# A nanobody against an Arthrobacter Hpt domain

Carboxylates are costly to bury without a partner, while nonpolar side chains favor being covered. This site on the Hpt domain-containing protein from Arthrobacter oryzae mixes the two across helices and neighboring loops, so a binder has to accommodate both.

Target sequence: MAGRPGETVLDAAVLIDLADQMQSDALARKFALKFVDLLQPRHDRILATLGKGDIRAALDAVLSLKVNARMVGAFVVEQTCQALQRCVLDGDNPAAARYAQELPRDIDDVKDAIAELLTGALHRGTPVRDSVHPMPPRGGSGAYTRQAVTPAL

Starting nanobody (VHH): QVQLVETGGGLVQAGGSLRLSCAASGRTFGLAAMAWFRQAPGTEREFVALIRLSGRTKYADSVKGRFVISRDNDKNMAYLQMNSLKSEDTAIYYCGATHLYSTSGSRSPSFYSYWGQGTQVTVSS

Structure prediction before any mutation:
């Protein structure tokens, strides 16, 4: 089940694999927390650029969120951004607005999943976290979808 | 890689109880959900219960009120307490685990990447 993007909020394996590649659980955790911190500013930029009708800036804003969501395994956000990007390119403003309005729900779901992962890791990461490979912080494919497992760091 | 091993199956009389255990080993960090499925001969694997890392649970309607899933995250164990067993509960019970967080797909066997070998539960009348 390769992290079917439409069904997967988060694939924690993406962050686990990143931590292995970085040999640092702490760096992967920090990466996931930074992604969460930037969700609201990135969503705000999408809304602002769409509202101005600035197509190039809107595509940049959407791409920024899409790529970062893929890098942490937040496939529901990536997929909504993909659909939004298509609507903007096609000039379908009503559809673009609808997808932009789905983002808050997707963002909330991703925040909850990442929080659950990090809370669990802080309580249970010990056997893996402090061995040879420091563990990632939190981190859902939806399937270890292979396109989402990118050594992004 | 995660390995799952089920224990606790066996033969029990209708109305009786049984407790299944599932031990996870290997890269158990980030197991978002652990679940029990069951399969009787000639059928597809059927969802029984799941438990998320947070402790949130879901049950199949056929087992609600009779089965209780629990999880010890420090030991990487999941348990299925099965009470008031019926002959229709006879099946091979499989433990599954996944790193995936989902809004709706977690009851499907395809959502789980890791499986144990299964343990037989037989309920006699």
């Amino acid at each position: 089940m390769a992290g079917r993007p439409g069904e997967t909020v988060l694939d924690a394996a993406v962050l686990i694999d990143l931590a292995d590649q970085m040999q640092s659980d702490a760096l992967a955790r920090k990466f996931a927390l930074k992604f969460v911190d930037l969700l609201q500013p990135r969503h705000d930029r999408i809304l602002a650029t769409l509202g101005k009708g600035d197509i190039r800036a809107a595509l940049d804003a959407v791409l920024s969120l899409k790529v970062n969501a893929r890098m942490v395994g937040a496939f529901v956000v990536e997929q909504t951004c993909q659909a939004l990007q298509r609507c903007v390119l096609d000039g379908d403003n009503p559809a673009a607005a609808r997808y932009a309005q789905e983002l808050p729900r997707d963002i909330d779901d991703v925040k909850d999943a990442i929080a659950e992962l990090l809370t669990g890791a802080l309580h249970r990461g010990t056997p893996v976290r402090d061995s040879v490979h420091p563990m990632p912080p939190r981190g859902g494919s939806g399937a270890y979808t292979r396109q989402a497992v990118t050594p992004a760091l | 890689q995660v390995q799952l091993v089920e224990t606790g199956g066996g033969l029990v009389q209708a109305g009786g109880s049984l407790r299944l255990s599932c031990a996870a080993s290997g890269r158990t960090f980030g197991l978002a959900a652990m679940a029990w499925f069951r399969q009787a001969p000639g059928t597809e694997r059927e969802f029984v219960a799941l438990i998320r890392l947070s402790g949130r649970t879901k049950y199949a309607d056929s087992v609600k009120g009779r089965f209780v899933i629990s999880r010890d995250n420090d030991k990487n164990m999941a348990y299925l307490q099965m009470n008031s067993l019926k002959s229709e509960d006879t099946a091979i019970y499989y433990c599954g685990a996944t790193h995936l967080y989902s809004t709706s797909g977690s009851r499907s066997p395809s959502f789980y990447s890791y499986w144990g070998q299964g343990t037989q539960v037989t309920v006699s009348s």

All structures and outcomes here are a structural model's predictions, plausible but never measured. Numbering is sequential along each chain, with no antibody scheme. Mutations are always in the binder, and each candidate is compared with its parent, the best design so far.

## CDR2 and CDR3 at the helix and N-terminal loop

The first candidate is L53D/L100H. Binder L53 packs on target E116 and G120 and makes a backbone hydrogen bond to E116, while L100 rests on target D11. If both mutations are introduced, binding is predicted to weaken. The pose shifts, and H100 contacts target T8 and D11, hydrogen bonding to T8. D53 places a negative charge beside E116, a plausible penalty, although neither mutation is tested alone.

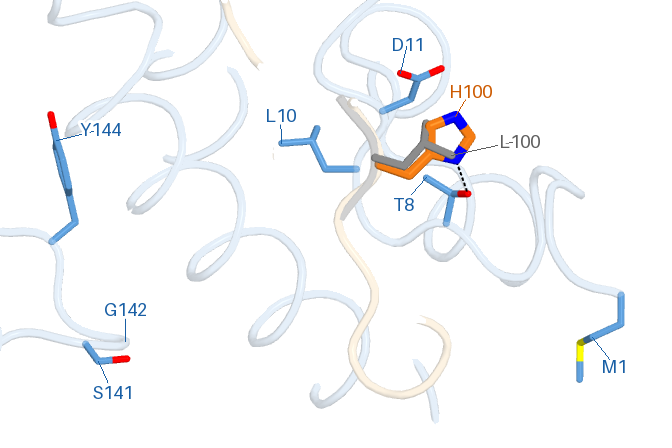
L100H near target T8, L10 and D11, with the old side chain gray, the new one orange and target residues blue. Here and below, any dashes link polar atoms that lie close in one sampled model; a bond that most other predictions lack is treated as absent in the text.

F111L replaces a CDR3 ring that only grazes target T8. Were the binder to take it on, the expected result would be little change in binding. In a shifted pose, L111 packs on target G3, suggesting that a different sizable nonpolar group can serve here. The parent stays.

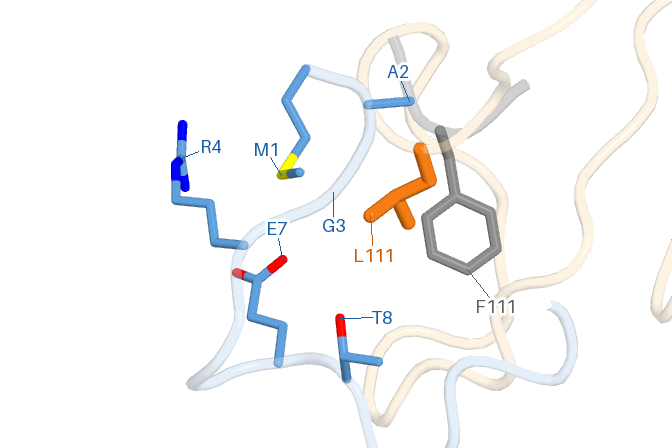
F111L beside target A2, G3, E7 and T8.

L100Y enlarges the leucine that rests on target D11. Carrying it, the modelled complex appears less stable than the parent. Y100 reaches target A2, G3 and T8 as well as D11, while binder H99 loses target I16. The ring may disturb its neighbor's fit, but the contacts do not clearly explain the loss.

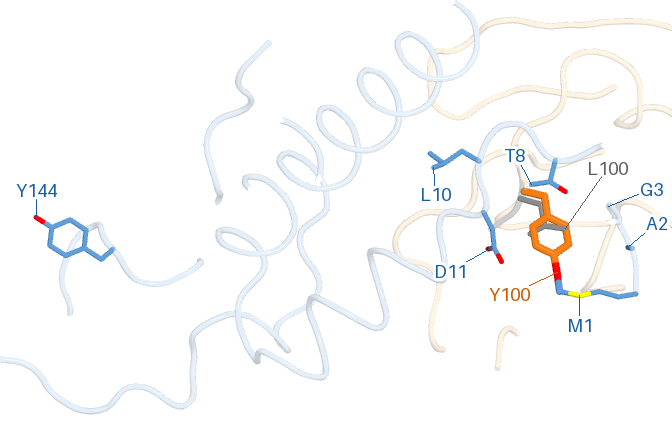
L100Y with target A2, G3, T8 and D11.

## CDR1 between the helices

F29L shrinks a side chain that packs on target I16 and A121. It improves predicted binding and becomes the parent. L29 keeps the same partners, while binder S54 loses a hydrogen bond to target E116 and H99 leaves I16. Leucine may fit more comfortably than a rigid ring, though no new contact accounts for the gain.

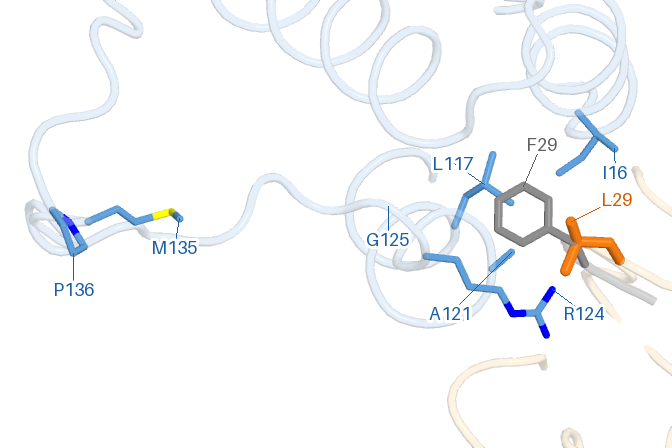
F29L among target I16, L117 and A121.

## CDR3 along the target backbone

S102H replaces a serine that hydrogen bonds to the backbone of target E7. If it is introduced, binding is expected to weaken. The pose shifts, and H102 merely brushes target E7 and V9. Binder T103 gains a backbone bond to E7, which apparently cannot make up for the serine.

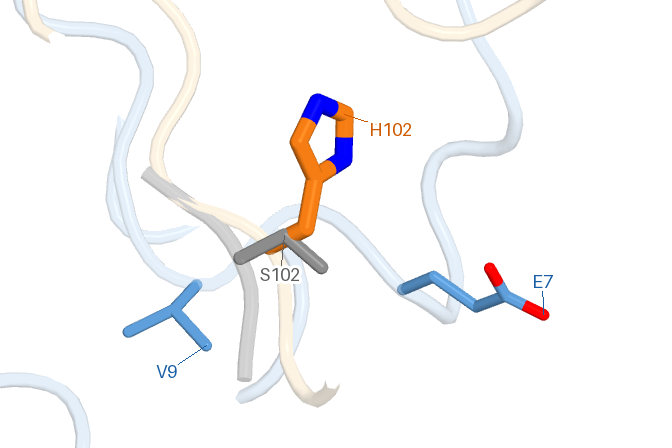
S102H near target E7 and V9, with the old binder laid onto the new pose.

Next is Y101F/S106L. Binder Y101 pairs its backbone with target V9 and L10 and packs on L10, A113 and E116, whereas S106 has no lasting target contact. Were the binder to take on both, the predicted result would be stronger binding, so this pair is carried forward.

In a shifted pose, F101 keeps those contacts and adds target A12 and L117. Binder S54 regains its bond to E116, L100 reaches target A2, and S110 pairs its backbone with target G3. L106 stays clear of the target. Removing a hydroxyl could suit this largely nonpolar patch, but the credit cannot be split between the mutations.

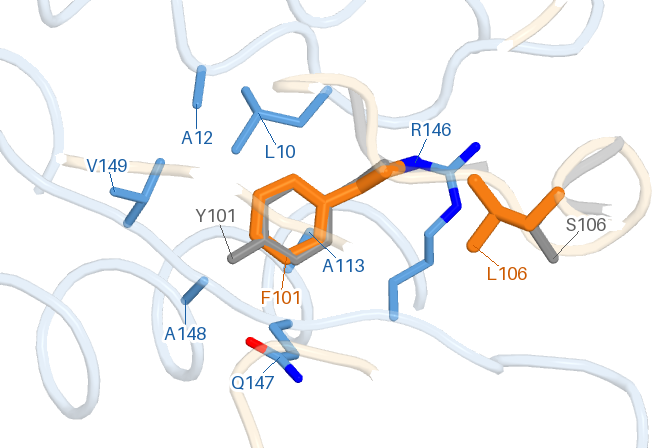
Y101F/S106L with target L10, A12 and A113, the old binder laid onto the new pose.

## CDR1 and CDR2 beside the carboxylates

L29R replaces a leucine that now packs only on target A121. Carrying it, the modelled complex appears more stable, and it becomes the parent. R29 packs on target I16, forms salt bridges with D20 and D25, and hydrogen bonds to the A121 backbone. Arginine's long stem can cover nonpolar surface while its charged tip reaches the acids. That probably outweighs its proximity to target R124 and the loss of binder R27's bridge to D20.

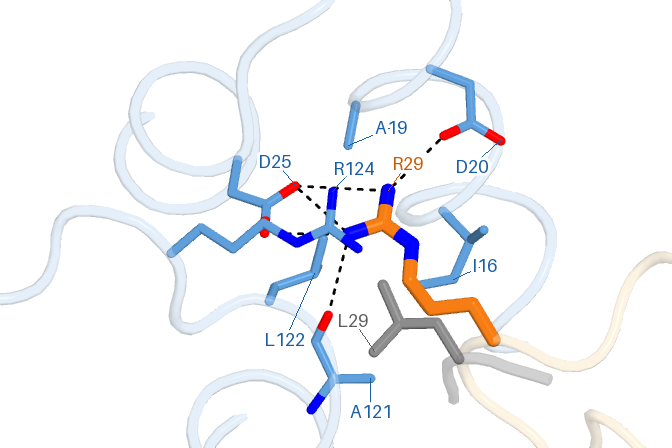
L29R among target I16, D20, D25, A121 and R124.

S54R replaces a serine that packs on target E116 and bonds to it through side chain and backbone. It has little effect on predicted binding and is not kept. R54 retains the backbone bond and packing, and adds packing and a hydrogen bond with target T119. It forms no salt bridge, so it seems to trade one polar contact for another.

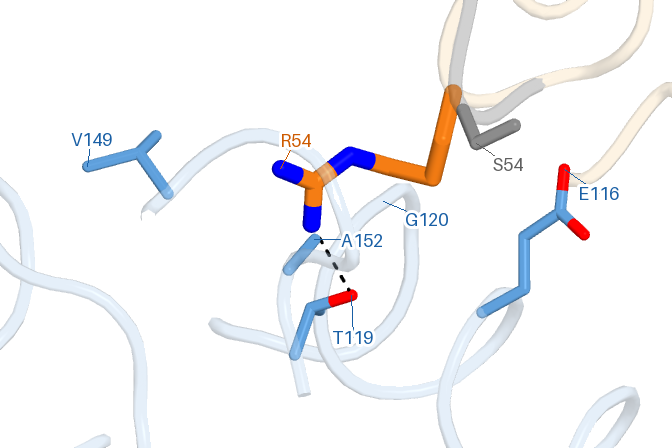
S54R near target E116, T119 and G120.

## CDR3 against target E7

S102M removes the hydroxyl that bonds to the target's E7 backbone. If it is introduced, binding is predicted to weaken. M102 packs on target E7 and T8, but binder L100, T103 and S110 lose their respective contacts with target A2, D109 and G3. The larger side chain may unsettle the surrounding loop.

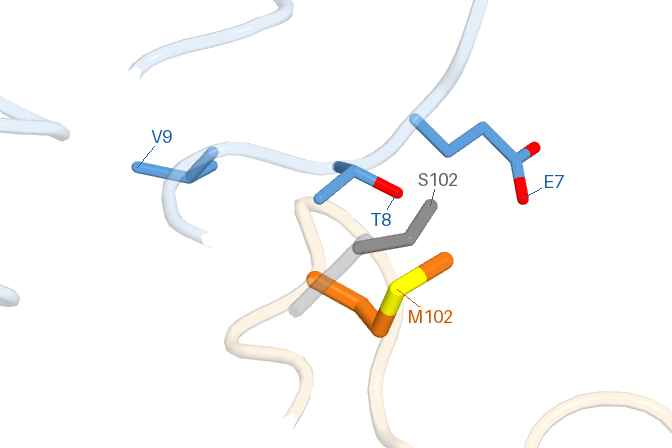
S102M beside target E7, T8 and V9.

S102L puts a branched side chain in place of the same E7-bonded serine. Were the binder to take it on, a loss of binding would be expected. L102 packs on target T8, and binder T103 again bonds to the E7 backbone. Histidine, methionine and leucine all add bulk and forfeit serine's hydrogen bond, so either change could be responsible.

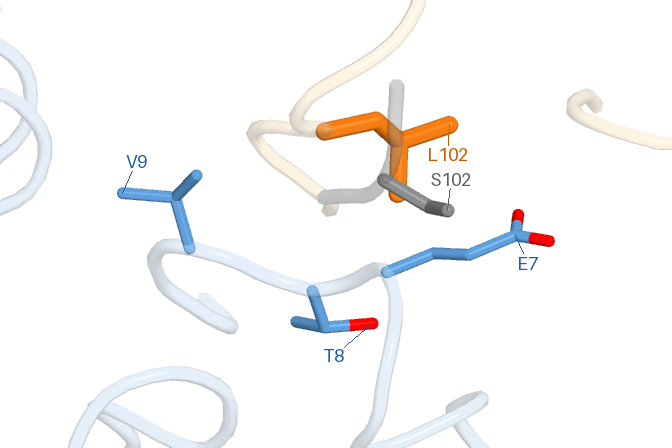
S102L beside target E7, T8 and V9.

## CDR1 around target I16 and A121

G30T adds a side chain where glycine skims target A12, I16, L117 and A121. Carrying it, the modelled complex appears about as stable as the parent, which stays. T30 packs on target A13 and I16, and binder R27 and R56 gain salt bridges to target D20 and E116, respectively. Why these additions bring no benefit is unclear.

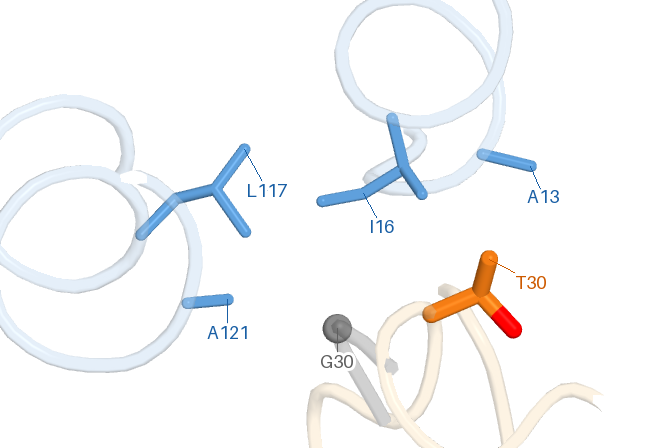
G30T near target A13, I16, L117 and A121.

R29Y replaces the arginine that bridges target D20 and D25 and contacts I16 and A121. It weakens predicted binding. Y29 packs on target A121 and R124, but the salt bridges and the A121 hydrogen bond are gone. Binder R27 recovers D20, apparently a poor substitute for having the charge at position 29.

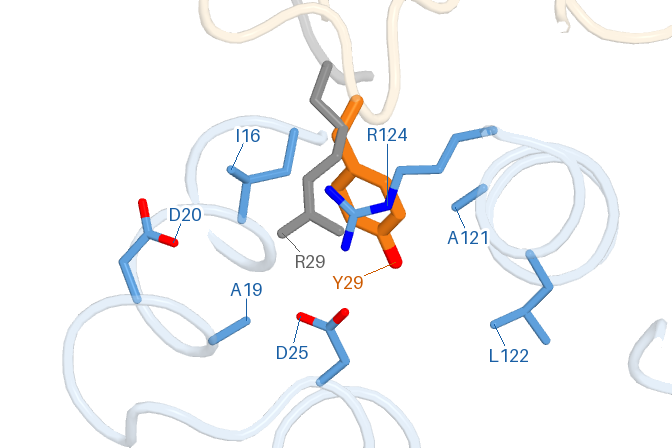
R29Y among target D20, D25, A121 and R124.

## CDR3 near the N-terminus, with CDR1 and CDR2 contacts

S113T alters a serine that only just reaches target A2. If it is introduced, binding is expected to stay about the same. T113 has no persistent contact, suggesting a peripheral position, and the parent stays.

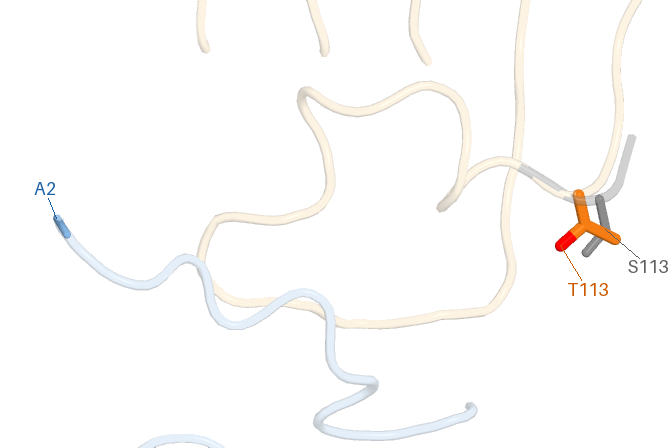
S113T near target A2.

F111G removes a ring that now packs on target G3 and E7. Were the binder to take it on, the predicted result would be weaker binding. G111 holds no contact, and binder L100 and S110 lose target A2 and G3. The ring probably supports this stretch of CDR3, which glycine would also make more flexible.

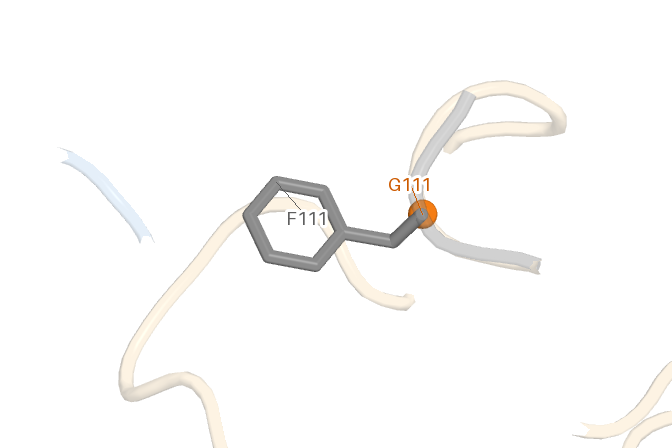
F111G with the old binder laid onto the new pose, and no target residue close enough to draw.

R27K/F111S changes an arginine that bridges target D17, together with the ring on target G3 and E7. Carrying both, the modelled complex appears less stable than the parent. K27 preserves the bridge, but S111 loses touch with the target and binder S110 loses its G3 bond. The resemblance to F111G points toward position 111, without excluding a cost from lysine.

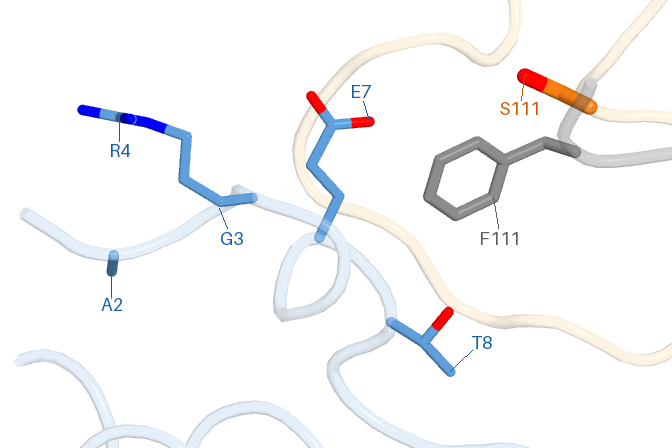
F111S near target G3, E7 and T8.

L53V/S110Y alters a leucine that packs on target E116, L117 and G120, and a serine whose backbone pairs with target G3. The pair weakens predicted binding. V53 packs on E116, G120 and A121, losing L117 and leucine's backbone bond to E116. Y110 packs on target G3 and R4 without the backbone pairing, and binder R29 loses its A121 bond. Either mutation could be at fault.

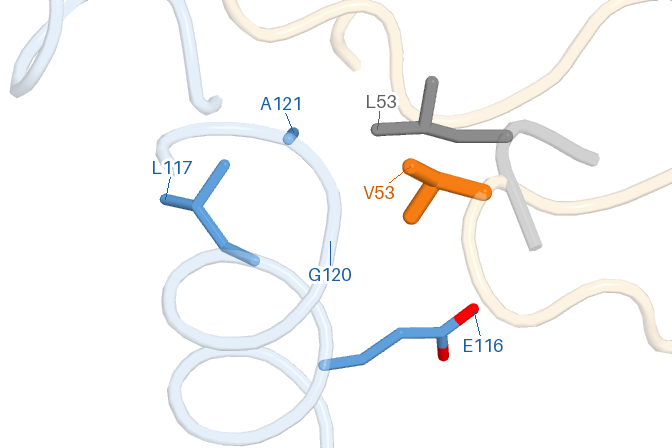
L53V against target E116, L117, G120 and A121.

## CDR2 and CDR3 around target E116

S54G/F101Y changes the serine bonded to target E116 and the ring packed on target L10, A12, A113, E116 and L117. If both are introduced, predicted binding stays about the same, and neither is kept. G54 retains only its backbone bond, while Y101 keeps the ring's contacts and hydrogen bonds to E116. Binder R52 and R56 gain salt bridges to target D112, R56 also bridges E116, and L53 loses its backbone bond. Gains and losses may cancel, so tyrosine is not clearly a liability.

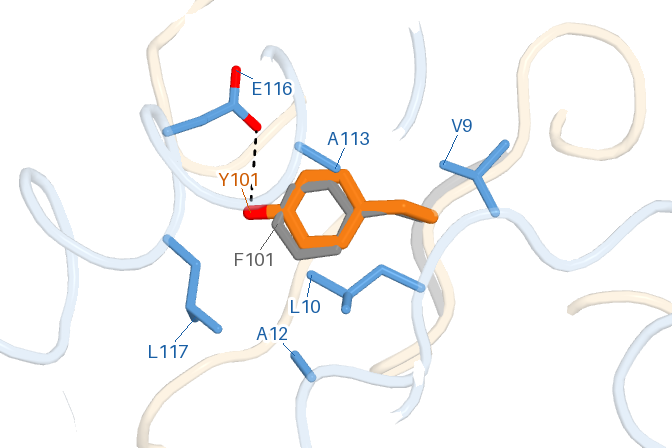
F101Y among target V9, L10, A12, A113, E116 and L117.

## The design and its site

The best design carries F29R/Y101F/S106L relative to the start. Its predicted binding is far better, and its interface is modelled with confidence.

Final sequence: QVQLVETGGGLVQAGGSLRLSCAASGRTRGLAAMAWFRQAPGTEREFVALIRLSGRTKYADSVKGRFVISRDNDKNMAYLQMNSLKSEDTAIYYCGATHLFSTSGLRSPSFYSYWGQGTQVTVSS

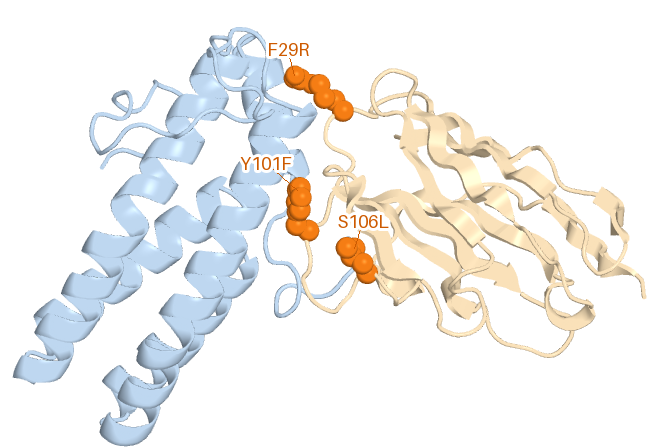
The whole final complex, with the target pale blue, the binder pale orange and side chains that differ from the start as orange spheres.

The predictions favor a long, positive side chain at binder position 29, reaching past target I16 to D20 and D25. They favor an aromatic ring at 101, covering target L10, A12, A113 and L117 while its backbone pairs with V9 and L10. Serine is preferred at 102 for the target's E7 backbone, and a sizable nonpolar group at 111 beside target G3.

Leucines at binder 53 and 100 and serine at 110 are best retained, although the evidence at 53 and 110 comes only from paired mutations. Binder R52 and R27 supply salt bridges to target E116 and D17, while positions 30, 54 and 113 tolerate the changes tried. The predictions discourage rings at 29 and 100, bulk at 102, a small residue at 111 and, more tentatively, negative charge beside target E116.